# Design review: a minibinder against an Actinomycetota transcriptional regulator

The target is a transcriptional regulator from an Actinomycetota bacterium.

Target sequence, possibly a single domain: MSDEYIKSLARLRGLRLAAGMTLKQVEIKSRGNWKSVVVGSYERGTRHLSLLKAVELCEFYGADISALGQFGESEVSQALVLDLRQLSKLRELPDEIVTITNRLASRITSKRGDRNGTVLSLRELDIETLEVGLGRSTGEVLELLKRRGLLLIERGLPLSH

Starting binder sequence: SDAEYIELLRRLQDPAVARNRRESRSLLERLFEAVSSPEMQRVALEIATRLQRYWRAAERAAQ

All structures and binding outcomes here are computed predictions, not measurements.

## 1. Arg25Lys/Arg50Tyr

Per the model, binding after Arg25Lys/Arg50Tyr moves downward relative to the parent, here the starting binder. In the parent, Arg25 forms a salt bridge with target Glu59, while Arg50 hydrogen-bonds to the backbone of target Glu154 and Leu157 and rests on Leu159. The edited binder cannot be placed reliably, and neither edit can be blamed alone. Both are dropped.

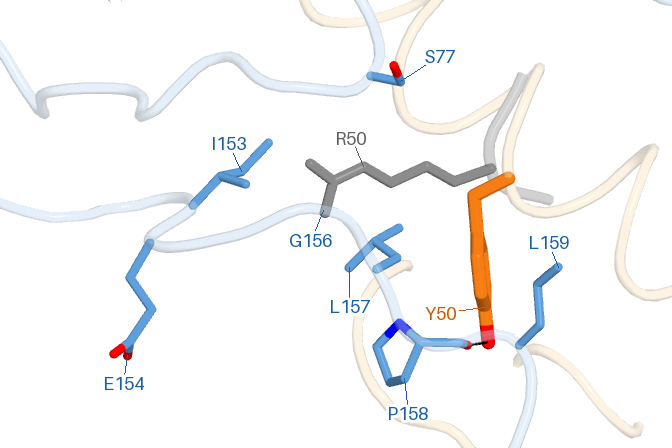
Arg50Tyr near target Glu154, Leu157 and Leu159, with the old side chain gray, the new one orange and target residues blue. These views use one predicted model apiece and draw its polar contacts as dashes; the description keeps to bonds found in a majority of the models.

## 2. Pro15Ala

Given Pro15Ala, the binder is expected to bind the target worse. Pro15, in the binder's second helix, only grazes target Leu159, and the alanine design has no dependable pose. So little contact does not explain the loss, though proline's rigid ring may help set the local backbone shape. Pro15 stays.

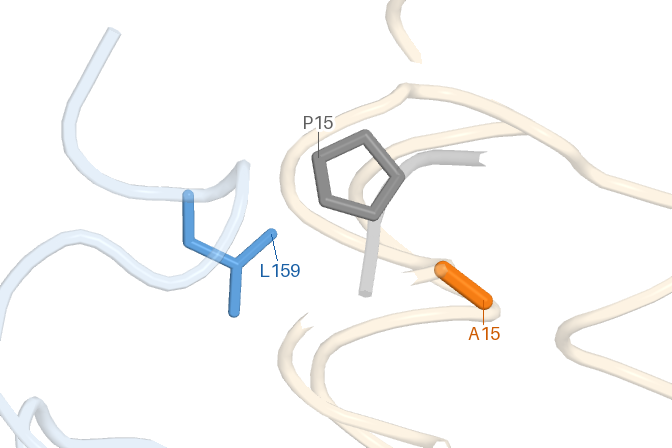
Pro15Ala beside target Leu159.

## 3. Tyr5Leu

Relative to the parent, Tyr5Leu is predicted to bind worse. Tyr5, in the binder's first helix, lies against target Thr118 and Val119. The new design's position on the target is uncertain, but a smaller, branched leucine plausibly cannot cover this patch as the flat ring does. The parent is kept.

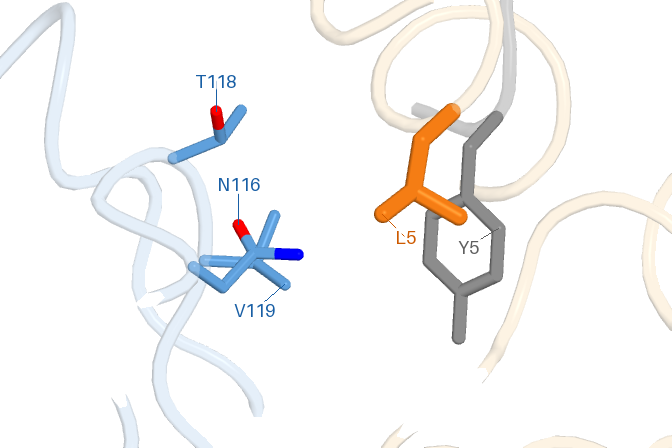
Tyr5Leu with target Asn116, Thr118 and Val119.

## 4. Arg56Phe

When Arg56Phe is applied, predicted binding strengthens. Arg56, in the binder's fourth helix, merely brushes the target loop of Gly62, Ala63 and Asp64, whereas phenylalanine settles against it. Glycine and alanine leave the backbone accessible, which may suit a flat ring better than a flexible, charged chain.

Elsewhere, binder Gln13 gains contact with target Ile153, and binder Arg50 loses its hydrogen bond to target Leu157. This design becomes the parent.

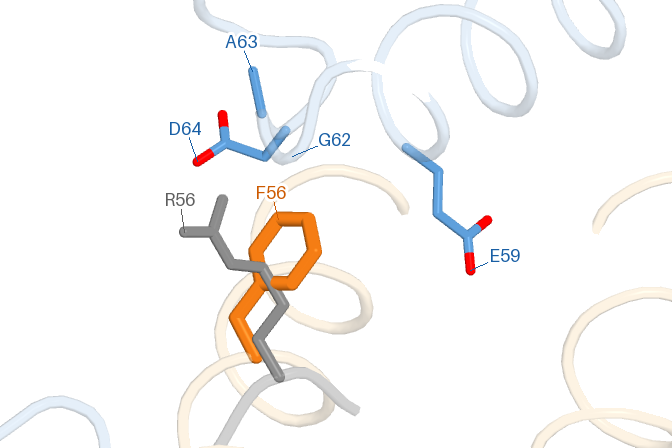
Arg56Phe with target Glu59, Gly62, Ala63 and Asp64.

## 5. Arg50His

The Arg50His edit is about neutral for predicted affinity. Arginine's hydrogen bond to the backbone of target Glu154 gives way to histidine packing against target Gly156 and Leu157, and binder Thr49 picks up target Ser66. The new packing may offset the lost bond. With no clear gain, the parent keeps Arg50.

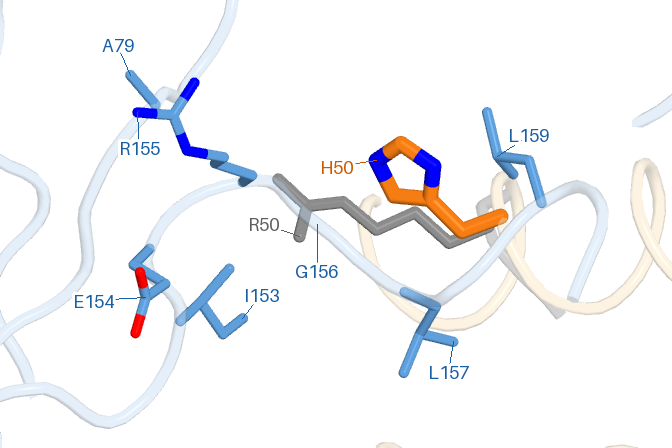
Arg50His near target Glu154, Gly156 and Leu157.

## 6. Phe32Ile

Phe32Ile is expected to yield a binder roughly equivalent to the parent. Phe32, in the binder's third helix, covers a hydrophobic patch on a target helix, made of Leu51, Leu52 and Val55. Isoleucine loses the valine but still reaches the leucines, which appears to be enough. Binder Gln13 also lets go of target Leu152 and Ile153, and binder Gln41 of target Leu51, at no evident cost. The edit is not carried forward.

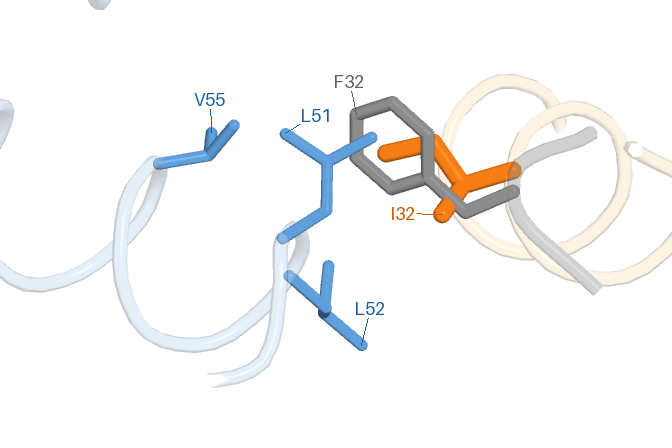
Phe32Ile with target Leu51, Leu52 and Val55.

## 7. Leu51Thr

Modelled binding after Leu51Thr moves neither clearly up nor down. Neither leucine nor threonine holds a consistent target contact from this position in the binder's fourth helix, which probably explains the tolerance. Nearby contacts shuffle, with binder Trp55 gaining target Val55 and binder Tyr54 losing target Leu159. The parent is unchanged.

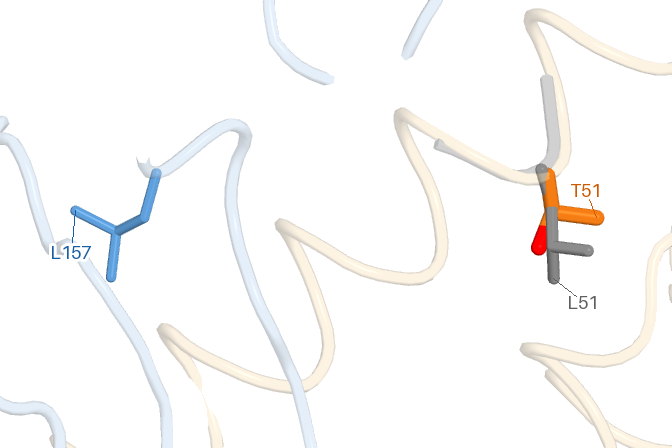
Binder edit Leu51Thr near target Leu157.

## 8. Gln41Lys

If the binder is given Gln41Lys, it is expected to bind the target better. Gln41, in the binder's fourth helix, leans on target Leu51. Lysine keeps that contact and also reaches target Phe71, while binder Gln13 slips off target Ile153. No new salt bridge appears, so the benefit may come from lysine's longer hydrocarbon stem meeting nonpolar side chains. The new parent carries Gln41Lys/Arg56Phe.

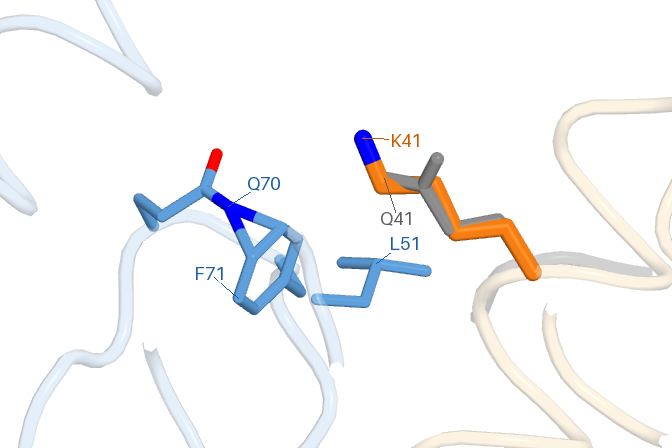
Gln41Lys with target Leu51, Gln70 and Phe71.

## 9. Leu28Lys

Compared with the parent, Leu28Lys is predicted to bind far worse. Leu28, in the binder's third helix, makes only glancing contact with target Val55, and the lysine design finds no trustworthy pose. That contact hardly accounts for so large a loss. The leucine may instead support the binder's fold, or occupy a site that cannot accommodate a charge. The edit is dropped.

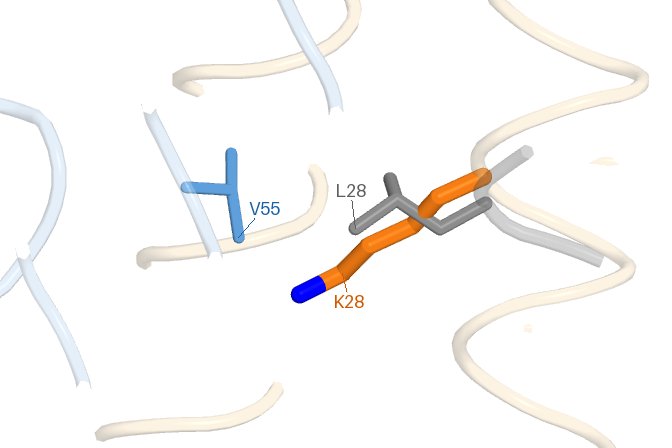
Leu28Lys, overlaid on the parent's pose, beside target Val55.

## 10. Arg53Lys

With Arg53Lys applied, computed binding weakens sharply. Arg53, in the binder's fourth helix, lies against target Asp64, forms a salt bridge with it and hydrogen-bonds to target Ser66. Lysine sustains none of this, and binder Phe32 also loses target Leu51 and Val55. Positive charge alone seems insufficient: the site probably needs arginine's reach and its broad, hydrogen-bonding guanidinium group. Arg53 stays.

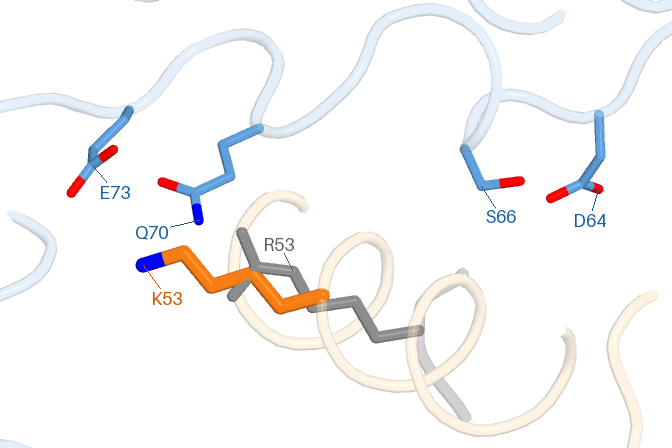
Arg53Lys with target Asp64, Ser66, Gln70 and Glu73.

## 11. Phe32Leu

The Phe32Leu edit greatly reduces predicted affinity. Leucine retains target Leu52 but gives up target Leu51 and Val55. Isoleucine, of the same size, keeps target Leu51 and is tolerated in design 6. The comparison suggests that hydrophobicity is not enough, and that the side chain must be shaped to span the target's neighboring leucines. The parent keeps Phe32.

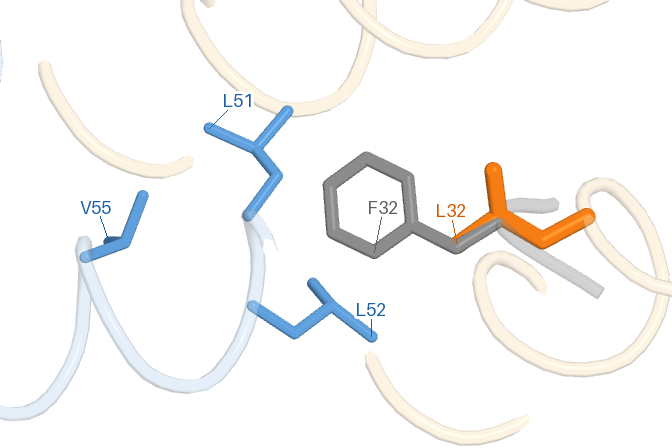
Phe32Leu with target Leu51, Leu52 and Val55.

## 12. Gln13Ser/Glu46Ile

Gln13Ser/Glu46Ile yields a much tighter binder in the prediction. At the end of the binder's first helix, Ser13 preserves glutamine's hydrogen bond to the backbone of target Leu152. In the fourth helix, Glu46 only skims target Val76 and Ser77, whereas Ile46 packs against target Phe71, which binder Lys41 now releases. Binder Arg25 adds a salt bridge to target Glu56, and binder Thr49 meets target Val76.

Replacing a poorly partnered carboxylate with a hydrophobic group beside an aromatic ring is a plausible source of the gain, but neither edit is tested alone. Both pass into the new parent.

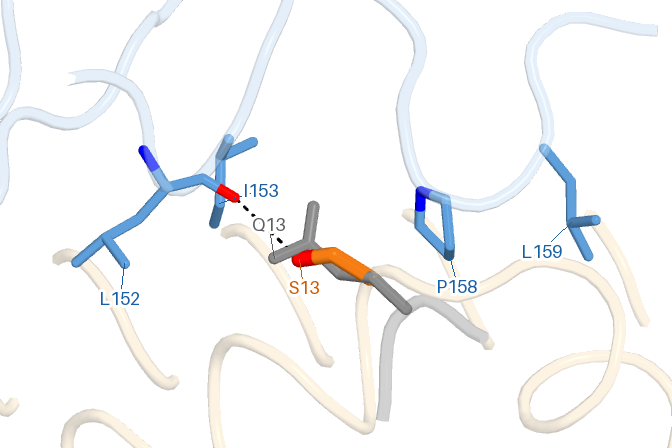
Gln13Ser with target Leu152, Ile153, Pro158 and Leu159.

## 13. Pro15Ser

Per the model, binding after Pro15Ser falls steeply. Binder Pro15 now lightly touches target Pro158, and serine makes no lasting contact. The losses appear elsewhere: binder Tyr5 leaves target Thr118, and salt bridges break between binder Arg21 and target Glu59 and between binder Arg25 and target Glu56. Together with design 2, this suggests that proline helps position the neighboring helices. The edit is dropped.

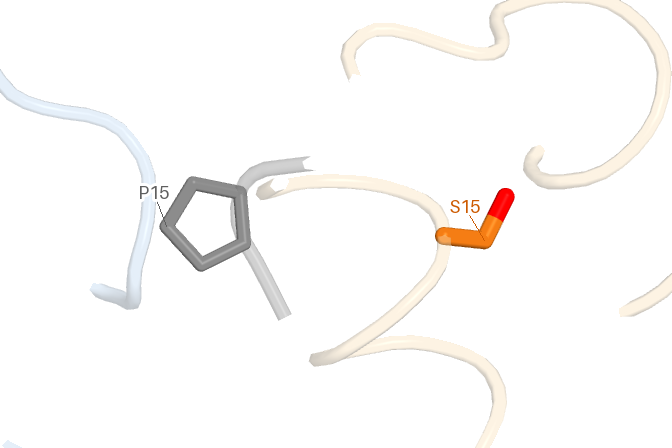
Pro15Ser, with the parent overlaid on the new pose and no target residue near enough to draw.

## 14. Ala3Glu

Given Ala3Glu, the binder is expected to bind much as the parent does. Ala3, near the start of the binder's first helix, scarcely reaches target Arg85. Glutamate lies against that arginine and forms a salt bridge, while binder Ile6 loses target Asp83. The changes may cancel, or a salt bridge at the rim may add little in competition with water. The parent keeps Ala3.

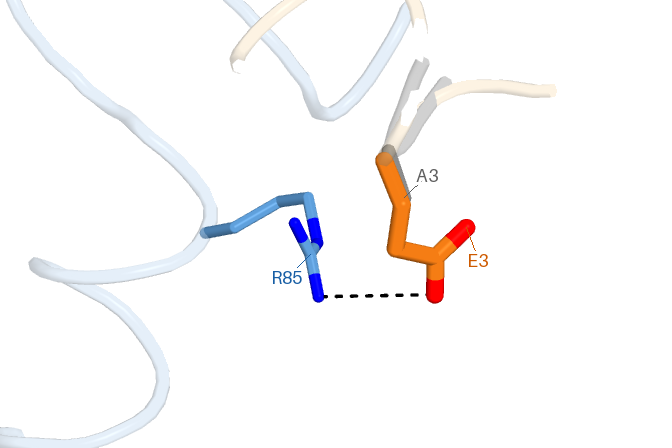
Ala3Glu beside target Arg85.

## 15. Leu9Phe/Phe32Arg

Relative to the parent, Leu9Phe/Phe32Arg is predicted to bind much worse. Leu9, in the binder's first helix, sits at the fringe of target Val119, Leu152 and Ile153, and phenylalanine makes firmer contact with Ile153. Binder Arg32, however, abandons target Leu51, Leu52 and Val55, and the salt bridges lost in design 13 break again. A charge facing that hydrophobic patch is the likelier cause, although the paired edits leave this unproven. Neither is kept.

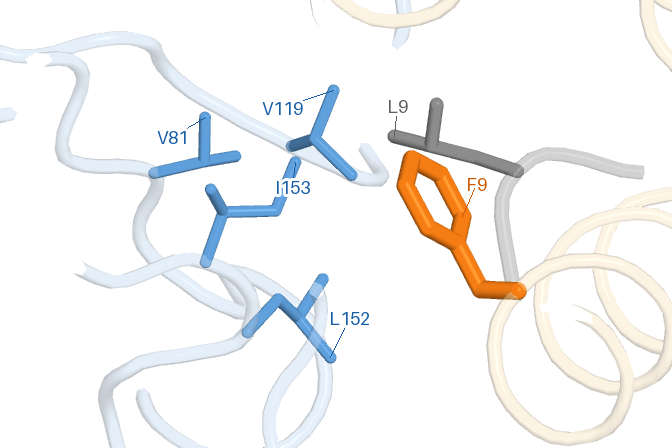
Leu9Phe with target Val81, Val119, Leu152 and Ile153.

## 16. Pro15Ile/Arg53Ser

When Pro15Ile/Arg53Ser is applied, modelled binding weakens greatly. Binder Ile15 packs against target Pro158 and Leu159, making more contact than proline does. Binder Ser53 loses arginine's salt bridges to target Asp64 and Glu73, while binder Arg21 and Arg25 lose theirs to the target helix. Both edited positions are sensitive in earlier designs, so either edit or both could be responsible. The parent stands.

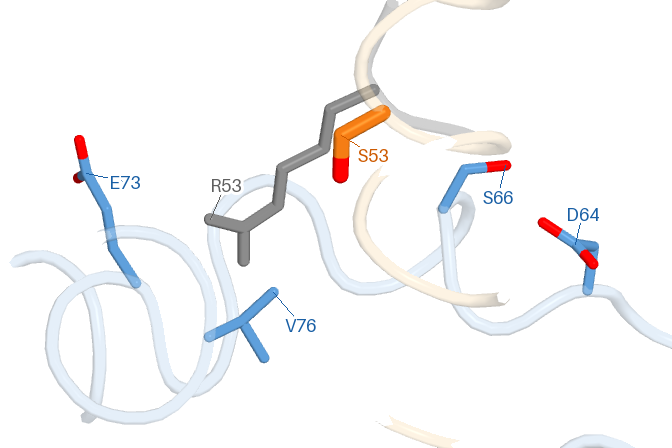
Arg53Ser with target Asp64, Ser66, Glu73 and Val76.

## What the predictions favor

The best binder is design 12, which carries Gln13Ser/Gln41Lys/Glu46Ile/Arg56Phe. It is predicted to bind far better than the start, with a confidently modelled interface.

Final sequence: SDAEYIELLRRLSDPAVARNRRESRSLLERLFEAVSSPEMKRVALIIATRLQRYWFAAERAAQ

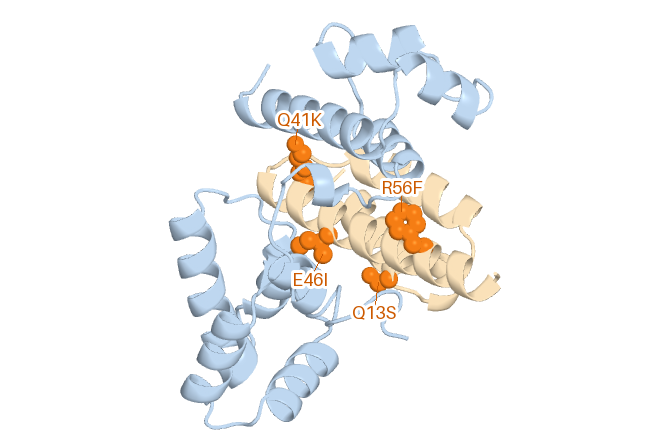
The final complex, with the target pale blue, the binder pale orange and side chains that differ from the start as orange spheres.

The predictions favor well-fitted nonpolar packing. That means an aromatic ring at binder position 5 against target Thr118 and Val119, and another at 56 against the target loop from Gly62 to Asp64. Binder position 32 takes phenylalanine or isoleucine across target Leu51 and Leu52, and position 41 prefers lysine to glutamine. Hydrophobic Ile46 against target Phe71 and small, polar Ser13 at the backbone of target Leu152 are supported only as a pair.

The clearest polar requirement is arginine at binder position 53, facing target Asp64 and Glu73. Binder Arg21 and Arg25 pair with glutamates on the target helix, binder Glu39 engages target Arg112 and Ser121, and binder Gln52 hydrogen-bonds to the target backbone, though none of these is tested alone.

The predictions argue against shortening binder Arg53, even to lysine, against leucine at binder positions 5 or 32, and against a positive charge at 28 or probably 32. They also favor keeping binder Pro15, which, like Leu28, appears to matter far more than its slight contact with the target would suggest.